# Shaping a minibinder for a HAD domain-containing protein

The binder covers a surface with two main features: a strand whose backbone is open to hydrogen bonding, and a helical patch bearing aspartate, arginine and tryptophan. This surface belongs to the target, a HAD domain-containing protein from Betaproteobacteria.

Target sequence: MTTLFSDFDGVLHPADAATFDCTGRLVADPRLFAWLPVLADILVPYPAVRIVVSSDWRRWLDDDNLRRVLGPLAPRFAGVVQTWGASRVDEILTEARRRKLTTWLAVDDHPTVVAASRRDARFIACEPDTGLSALPVQVRLRATLADLVNRS

Starting binder, 78 residues: MLEFKKVIFENGEFVFIFIERNPDGSFVNEHRYILLVEPISSKDLSRIIDILSAGDFYIDEDNNLVSEKDGLIIKLKQ

Co-folded model of the target and the binder:
Amino acid sequence: MTTLFSDFDGVLHPADAATFDCTGRLVADPRLFAWLPVLADILVPYPAVRIVVSSDWRRWLDDDNLRRVLGPLAPRFAGVVQTWGASRVDEILTEARRRKLTTWLAVDDHPTVVAASRRDARFIACEPDTGLSALPVQVRLRATLADLVNRS
Amino acid sequence: MLEFKKVIFENGEFVFIFIERNPDGSFVNEHRYILLVEPISSKDLSRIIDILSAGDFYIDEDNNLVSEKDGLIIKLKQ
């Protein structure tokens, strides 16, 4: 079983796409989740891959609303990172340990993930403005998934 | 005294929930607020939640949520 820890901002849409108005409503923006189909396409060969949400969106959306924003990926939803910590990497590592995961990867634009990606292939770094739309990121994600699924 | 509980998404809005307690810790009331801010990012919302969770805030006489440590002043609406 392979688990993908997925961020939203700077991964599934540009980091500045999600803004909230003065009444707390999400401002309509055509860029919101524009790269969700990219992730869906990458995952087509891997029907057993589950998604755990590592995004800050887990702070204000419950599980039902998280499934709704995941759209076609909703059946893969396997919960959220339950740990809050000093860094995104620490939150992901602690959650992987808590779930007793042997096979996992993370896609994220957070600076700690960017730093970790240089030392650990399980961490896939995105640029905040291009996220999963960037071909090098897609290539790395596909390669890492192929490697991990063959081992698991 | 007023303690931040959580934020929920309800009827298309983010509602901030606070619990009012007596000095001895007993429950008094639940307060539901919408924070009146200029349009903010997901990152700004996460920062506000961090400030509220740490308890470093108070409500002033003009019904503003204030965190002096973090330089935050936000108007409240119920």

All structures and outcomes here are computed, so each verdict is a prediction rather than a measurement.

At the start, binder I40 and S42 form backbone hydrogen bonds with target F20 and A18. Binder V7, F14, L45 and I49 surround target W60, while binder D50 pairs with target R59. Every swap is made in the binder, starting from the incumbent, the best design so far.

## Design 1

How do S to T at position 41 and I to V at position 59 affect the binder?

Result: It probably matches the incumbent, which stays. Either residue at 41 only grazes target A18, T19 and F20, and position 59 makes no lasting contact. These conservative swaps seem to change little that the target meets.

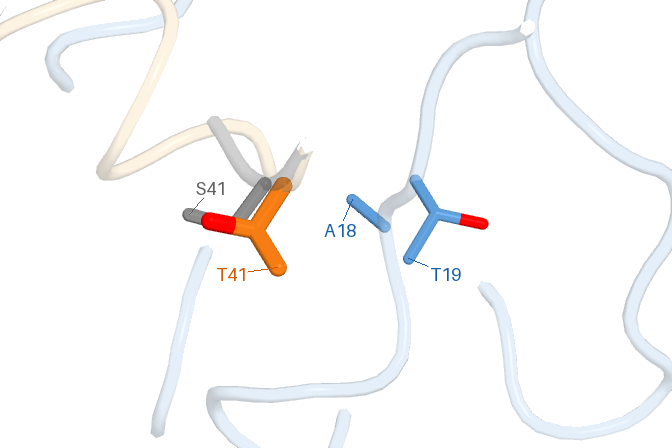
S to T at position 41 beside target A18 and T19, with the old side chain gray, the new one orange and target residues blue. The close-ups each come from a single predicted structure, whose polar contacts are dashed; only those that persist from model to model count as bonds in the text.

## Design 2

Only improvements are kept. Does F to L at position 9 with S to D at position 53 qualify?

Result: It doesn't; predicted binding goes down. Binder F9 rests against target L61, and binder S53 has no steady partner. The variant cannot be placed reliably on the target, so contacts cannot show which swap is responsible.

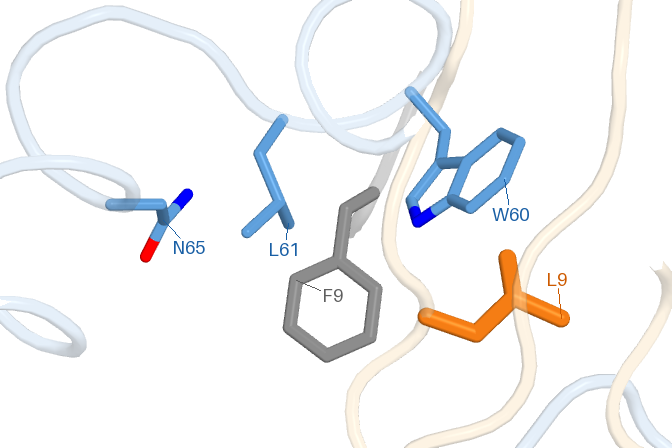
F to L at position 9, overlaid on the incumbent's pose, with target W60, L61 and N65.

## Design 3

Is F to Y at position 14 predicted to strengthen binding?

Result: No, modelled binding is weaker, and F14 stays. Binder F14 nestles against target F20, G24 and W60, whereas the variant's placement is uncertain. Tyrosine adds only a hydroxyl, which may be costly to bury among these nonpolar neighbours.

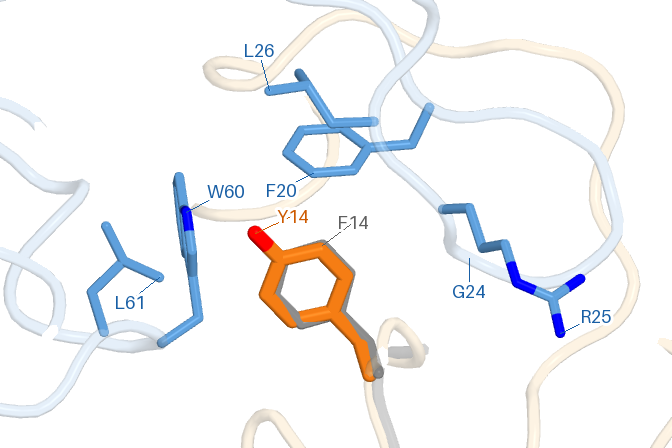
F to Y at position 14, with target residues including F20, G24 and W60.

## Design 4

What follows from E to R at position 13, P to R at 39, I to G at 40 and K to R at 43?

Result: This design probably outperforms the incumbent and replaces it. Binder R13 settles against target G24 and R25. Position 39 trades contact with target D21 for a hydrogen bond to T19 and contact with V27. Binder R43 gains a salt bridge to target D109, while binder G40 keeps the backbone bond to target F20. No single swap can take the credit.

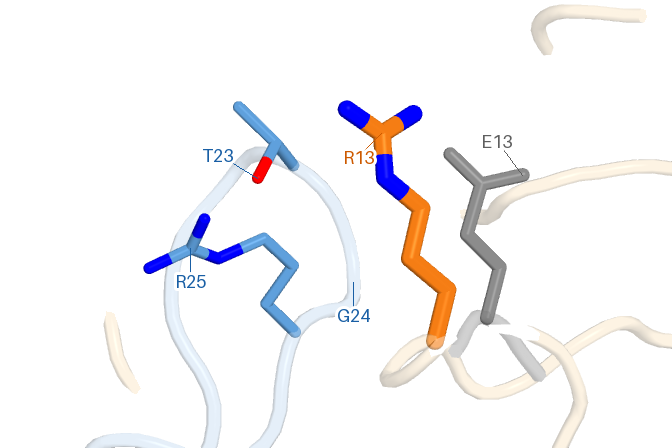
E to R at position 13, with target T23, G24 and R25.

## Design 5

Do I to L at position 49, S to D at 53 and D to H at 70 earn a place?

Result: They do; predicted binding rises, and all carry forward. Binder D53 forms a salt bridge with target R59 that serine could not offer. Binder L49 touches target R59 and W60 as isoleucine did, and position 70 stays out of contact. The new charge pair is a plausible cause, though it is not isolated.

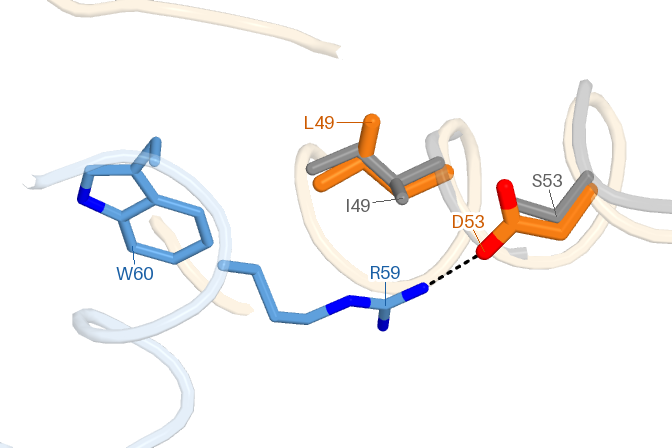
I to L at position 49 and S to D at position 53, with target R59 and W60.

## Design 6

Is tighter binding expected from G to I at position 40 and D to S at position 50?

Result: Yes, computed binding is stronger, making this the incumbent. The restored binder I40 keeps its backbone bond to target F20, and binder E38 gains one to target C22. Position 50 loses its salt bridge to target R59, perhaps affordably because binder D53 also pairs with that arginine. Isoleucine may steady the strand better than flexible glycine.

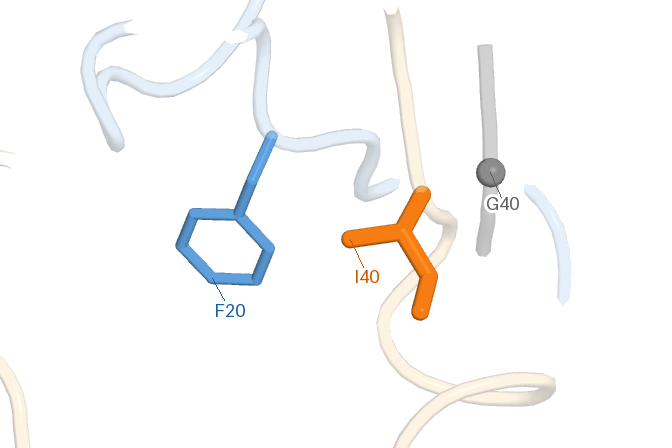
G to I at position 40, with target F20.

## Design 7

How does the binder fare with S to A at position 42 and L to I at position 49?

Result: It probably falls far below the incumbent, which stays. Binder A42 retains the backbone bond to target A18 but lacks the hydroxyl that bonds to target D9. Binder I49 still meets target R59 and W60, while binder D53 loses touch with target G85. The missing hydrogen bond is a likely cost, though altered branching at 49 could contribute.

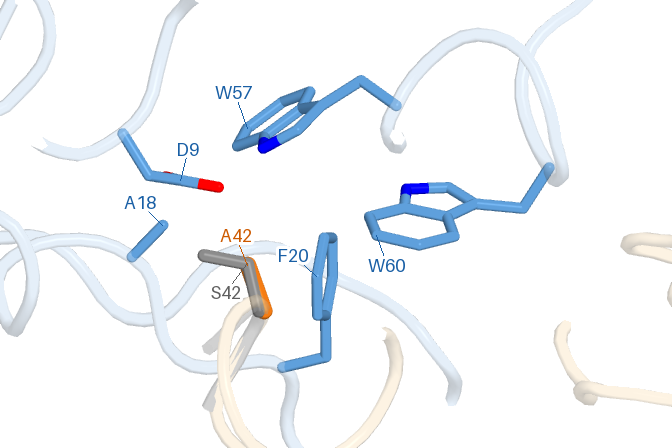
S to A at position 42, with target D9, A18, F20, W57 and W60.

## Design 8

Are F to V at position 9, F to M at 14 and R to K at 39 worth keeping?

Result: They aren't; predicted binding declines. Position 9 shifts from target G24 to W60, binder M14 still reaches target F20 and W60, and binder K39 keeps target T19 but loses V27. Methionine may fit those rings less snugly than phenylalanine, but the swaps cannot be judged separately.

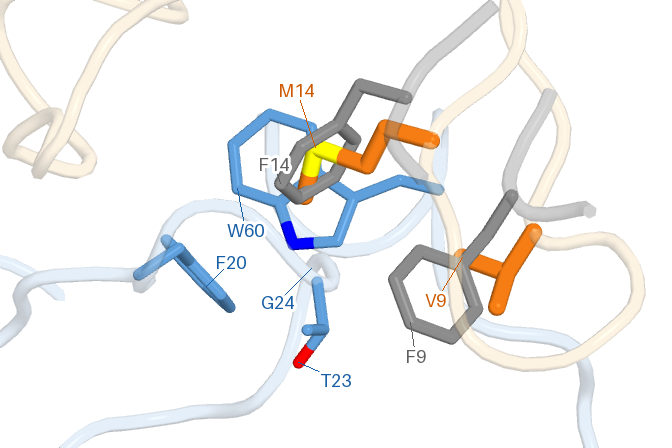
F to M at position 14 and F to V at position 9, with target F20, T23, G24 and W60.

## Design 9

Do I to V at position 40, L to M at 45 and L to M at 49 raise predicted affinity?

Result: No, modelled binding is far weaker, and the incumbent stands. Binder V40 and M45 preserve their predecessors' contacts, but binder M49 loses target W60 while keeping R59. Flexible methionines may cover the tryptophan less well than leucines.

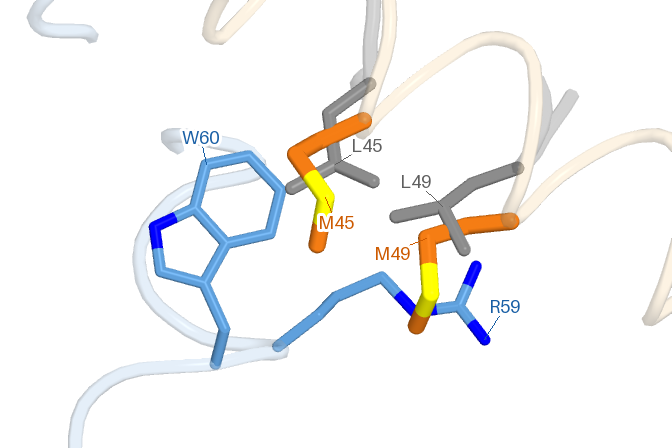
L to M at positions 45 and 49, with target R59 and W60.

## Design 10

What is the effect of G to A at position 12, S to A at 41 and S to K at 42?

Result: The design probably underperforms by a wide margin and is dropped. In the incumbent, binder G12 makes a backbone bond to target G24, and binder S42 bonds to target D9 beside W57 and W60. No dependable bound arrangement emerges for the variant. Lysine could complement the aspartate's charge, yet it may be too long for this niche.

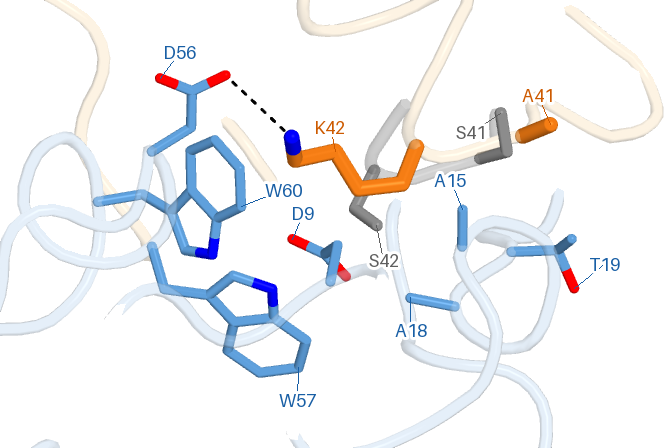
S to K at position 42 and S to A at position 41, with target residues including D9, A18, W57 and W60.

## Design 11

Do V to F at position 37, E to R at 38, R to H at 39 and L to F at 49 make the cut?

Result: They don't; predicted binding drops sharply. Binder F37 lies against target D21 and C22, binder R38 keeps the backbone bond to target C22, and binder H39 leaves target T19 and V27 for D21. Binder F49 still meets target R59 and W60. These contacts do not clearly explain so large a loss.

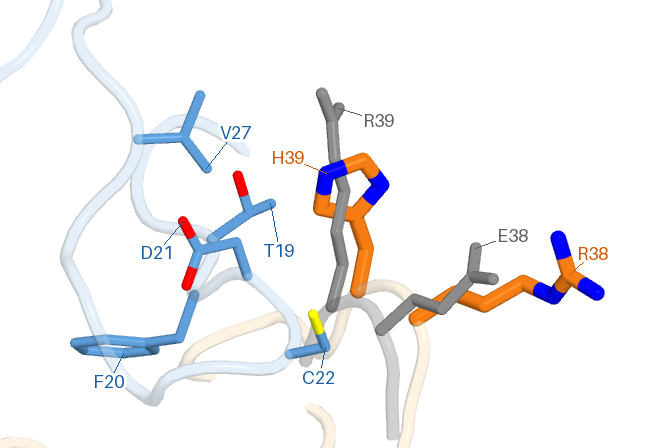
R to H at position 39 and E to R at position 38, with target T19, F20, D21, C22 and V27.

## Design 12

Is F to L at position 9, on its own, predicted to tighten binding?

Result: Yes, computed binding is stronger, and this becomes the incumbent. Binder F9 leans on target G24, whereas leucine only brushes G24 and W60, so contacts leave the gain unexplained. Both swaps from the unsuccessful design 2 are now in the incumbent, suggesting that their value depends on the surrounding sequence.

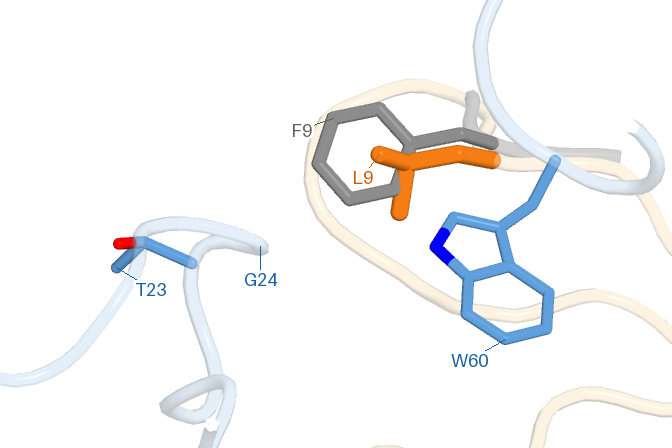
F to L at position 9, with target T23, G24 and W60.

## Design 13

How do G to R at position 12, R to W at 13, R to H at 43 and L to I at 45 compare with the incumbent?

Result: They probably do far worse, and none is kept. Binder R12 retains the backbone bond to target G24 but brings positive charge near target R25. The other swaps leave contacts much the same. Repulsion is a reasonable suspect, as is losing glycine's flexibility in the loop.

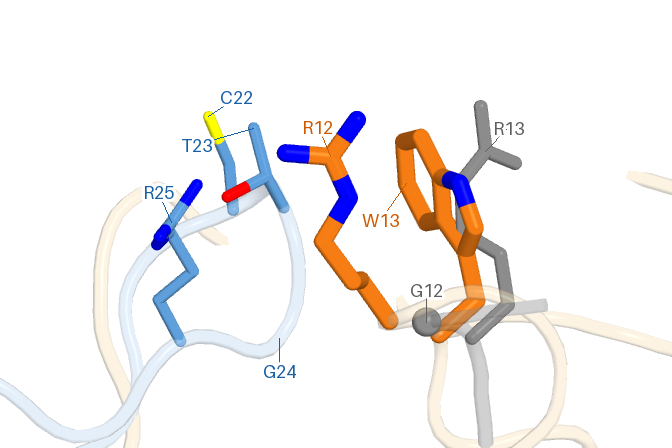
G to R at position 12 and R to W at position 13, with target C22, T23, G24 and R25.

## Design 14

Does I to D at position 40 qualify as an improvement?

Result: It doesn't; predicted binding falls steeply, and I40 stays. Isoleucine, glycine and valine all support the backbone bond to target F20, but with aspartate the complex cannot be modelled convincingly. Aspartate generally suits strands poorly, and its charge may be hard to accommodate here.

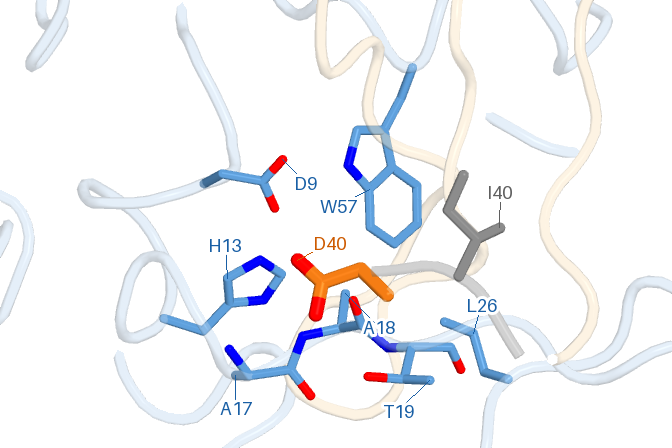
I to D at position 40, overlaid on the incumbent's pose, with target residues including D9, A18, T19 and W57.

## Design 15

Is stronger binding expected with G to A at position 12, R to H at 39 and L to F at 45?

Result: No, modelled binding is much weaker, so the incumbent remains. Binder A12 loses the backbone bond to target G24, and binder H39 loses target T19 and only skims F20 and V27. Binder F45 reaches target F20 as well as W60, but added contact does not rescue the combination.

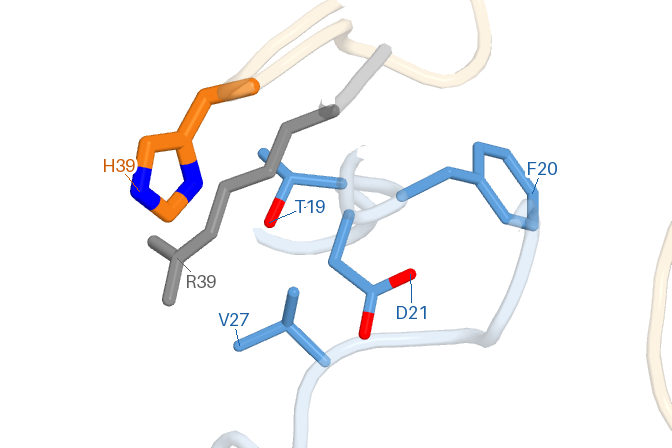
R to H at position 39, with target T19, F20, D21 and V27.

## Design 16

What happens with R to Q at position 43 and D to T at position 53?

Result: The design probably underperforms the incumbent and is set aside. Binder R43 by now only grazes target D9 and A15, while glutamine sits against A15 and D16. Binder T53 replaces the salt bridge to target R59 with a hydrogen bond and loses target G85. Giving up the charge pair may outweigh the new contact.

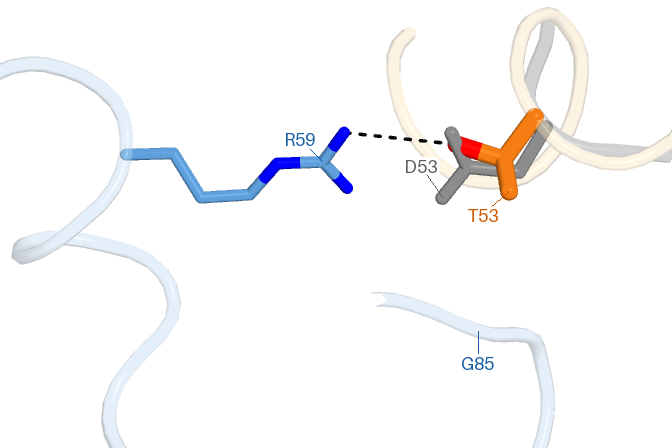
D to T at position 53, with target R59 and G85.

## The best design

Design 12 is the best overall, predicted to bind far better than the start, with a confidently modelled interface. It carries the new binder residues L9, R13, R39, R43, L49, S50, D53 and H70.

Final sequence: MLEFKKVILENGRFVFIFIERNPDGSFVNEHRYILLVERISSRDLSRILSILDAGDFYIDEDNNLVSEKHGLIIKLKQ

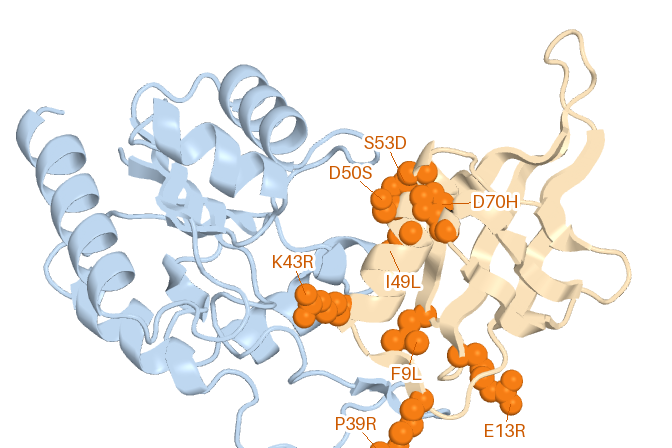
The final complex, with the target pale blue, the binder pale orange and side chains that differ from the start as orange spheres.

## What this target wants

The predictions favor backbone hydrogen bonds from binder G12, E38, I40 and S42 to target G24, C22, F20 and A18, respectively. Along this stretch they prefer glycine at 12, isoleucine at 40, and arginine at 39, lying across target T19 and V27.

Around target W60, they favor a nonpolar cover of binder V7, F14, L45 and L49, with leucine at nearby position 9 in the final sequence. Polar partners complete the fit: small hydroxyl-bearing serines at binder 42 and 46 for target D9 and D56, and an aspartate at binder 53 for target R59.

The clearest things to avoid, each tested alone, are tyrosine at binder 14 and aspartate at 40. The predictions also discourage replacing binder G12, S42 or L45, or putting histidine at 39, although that evidence comes only from combined swaps.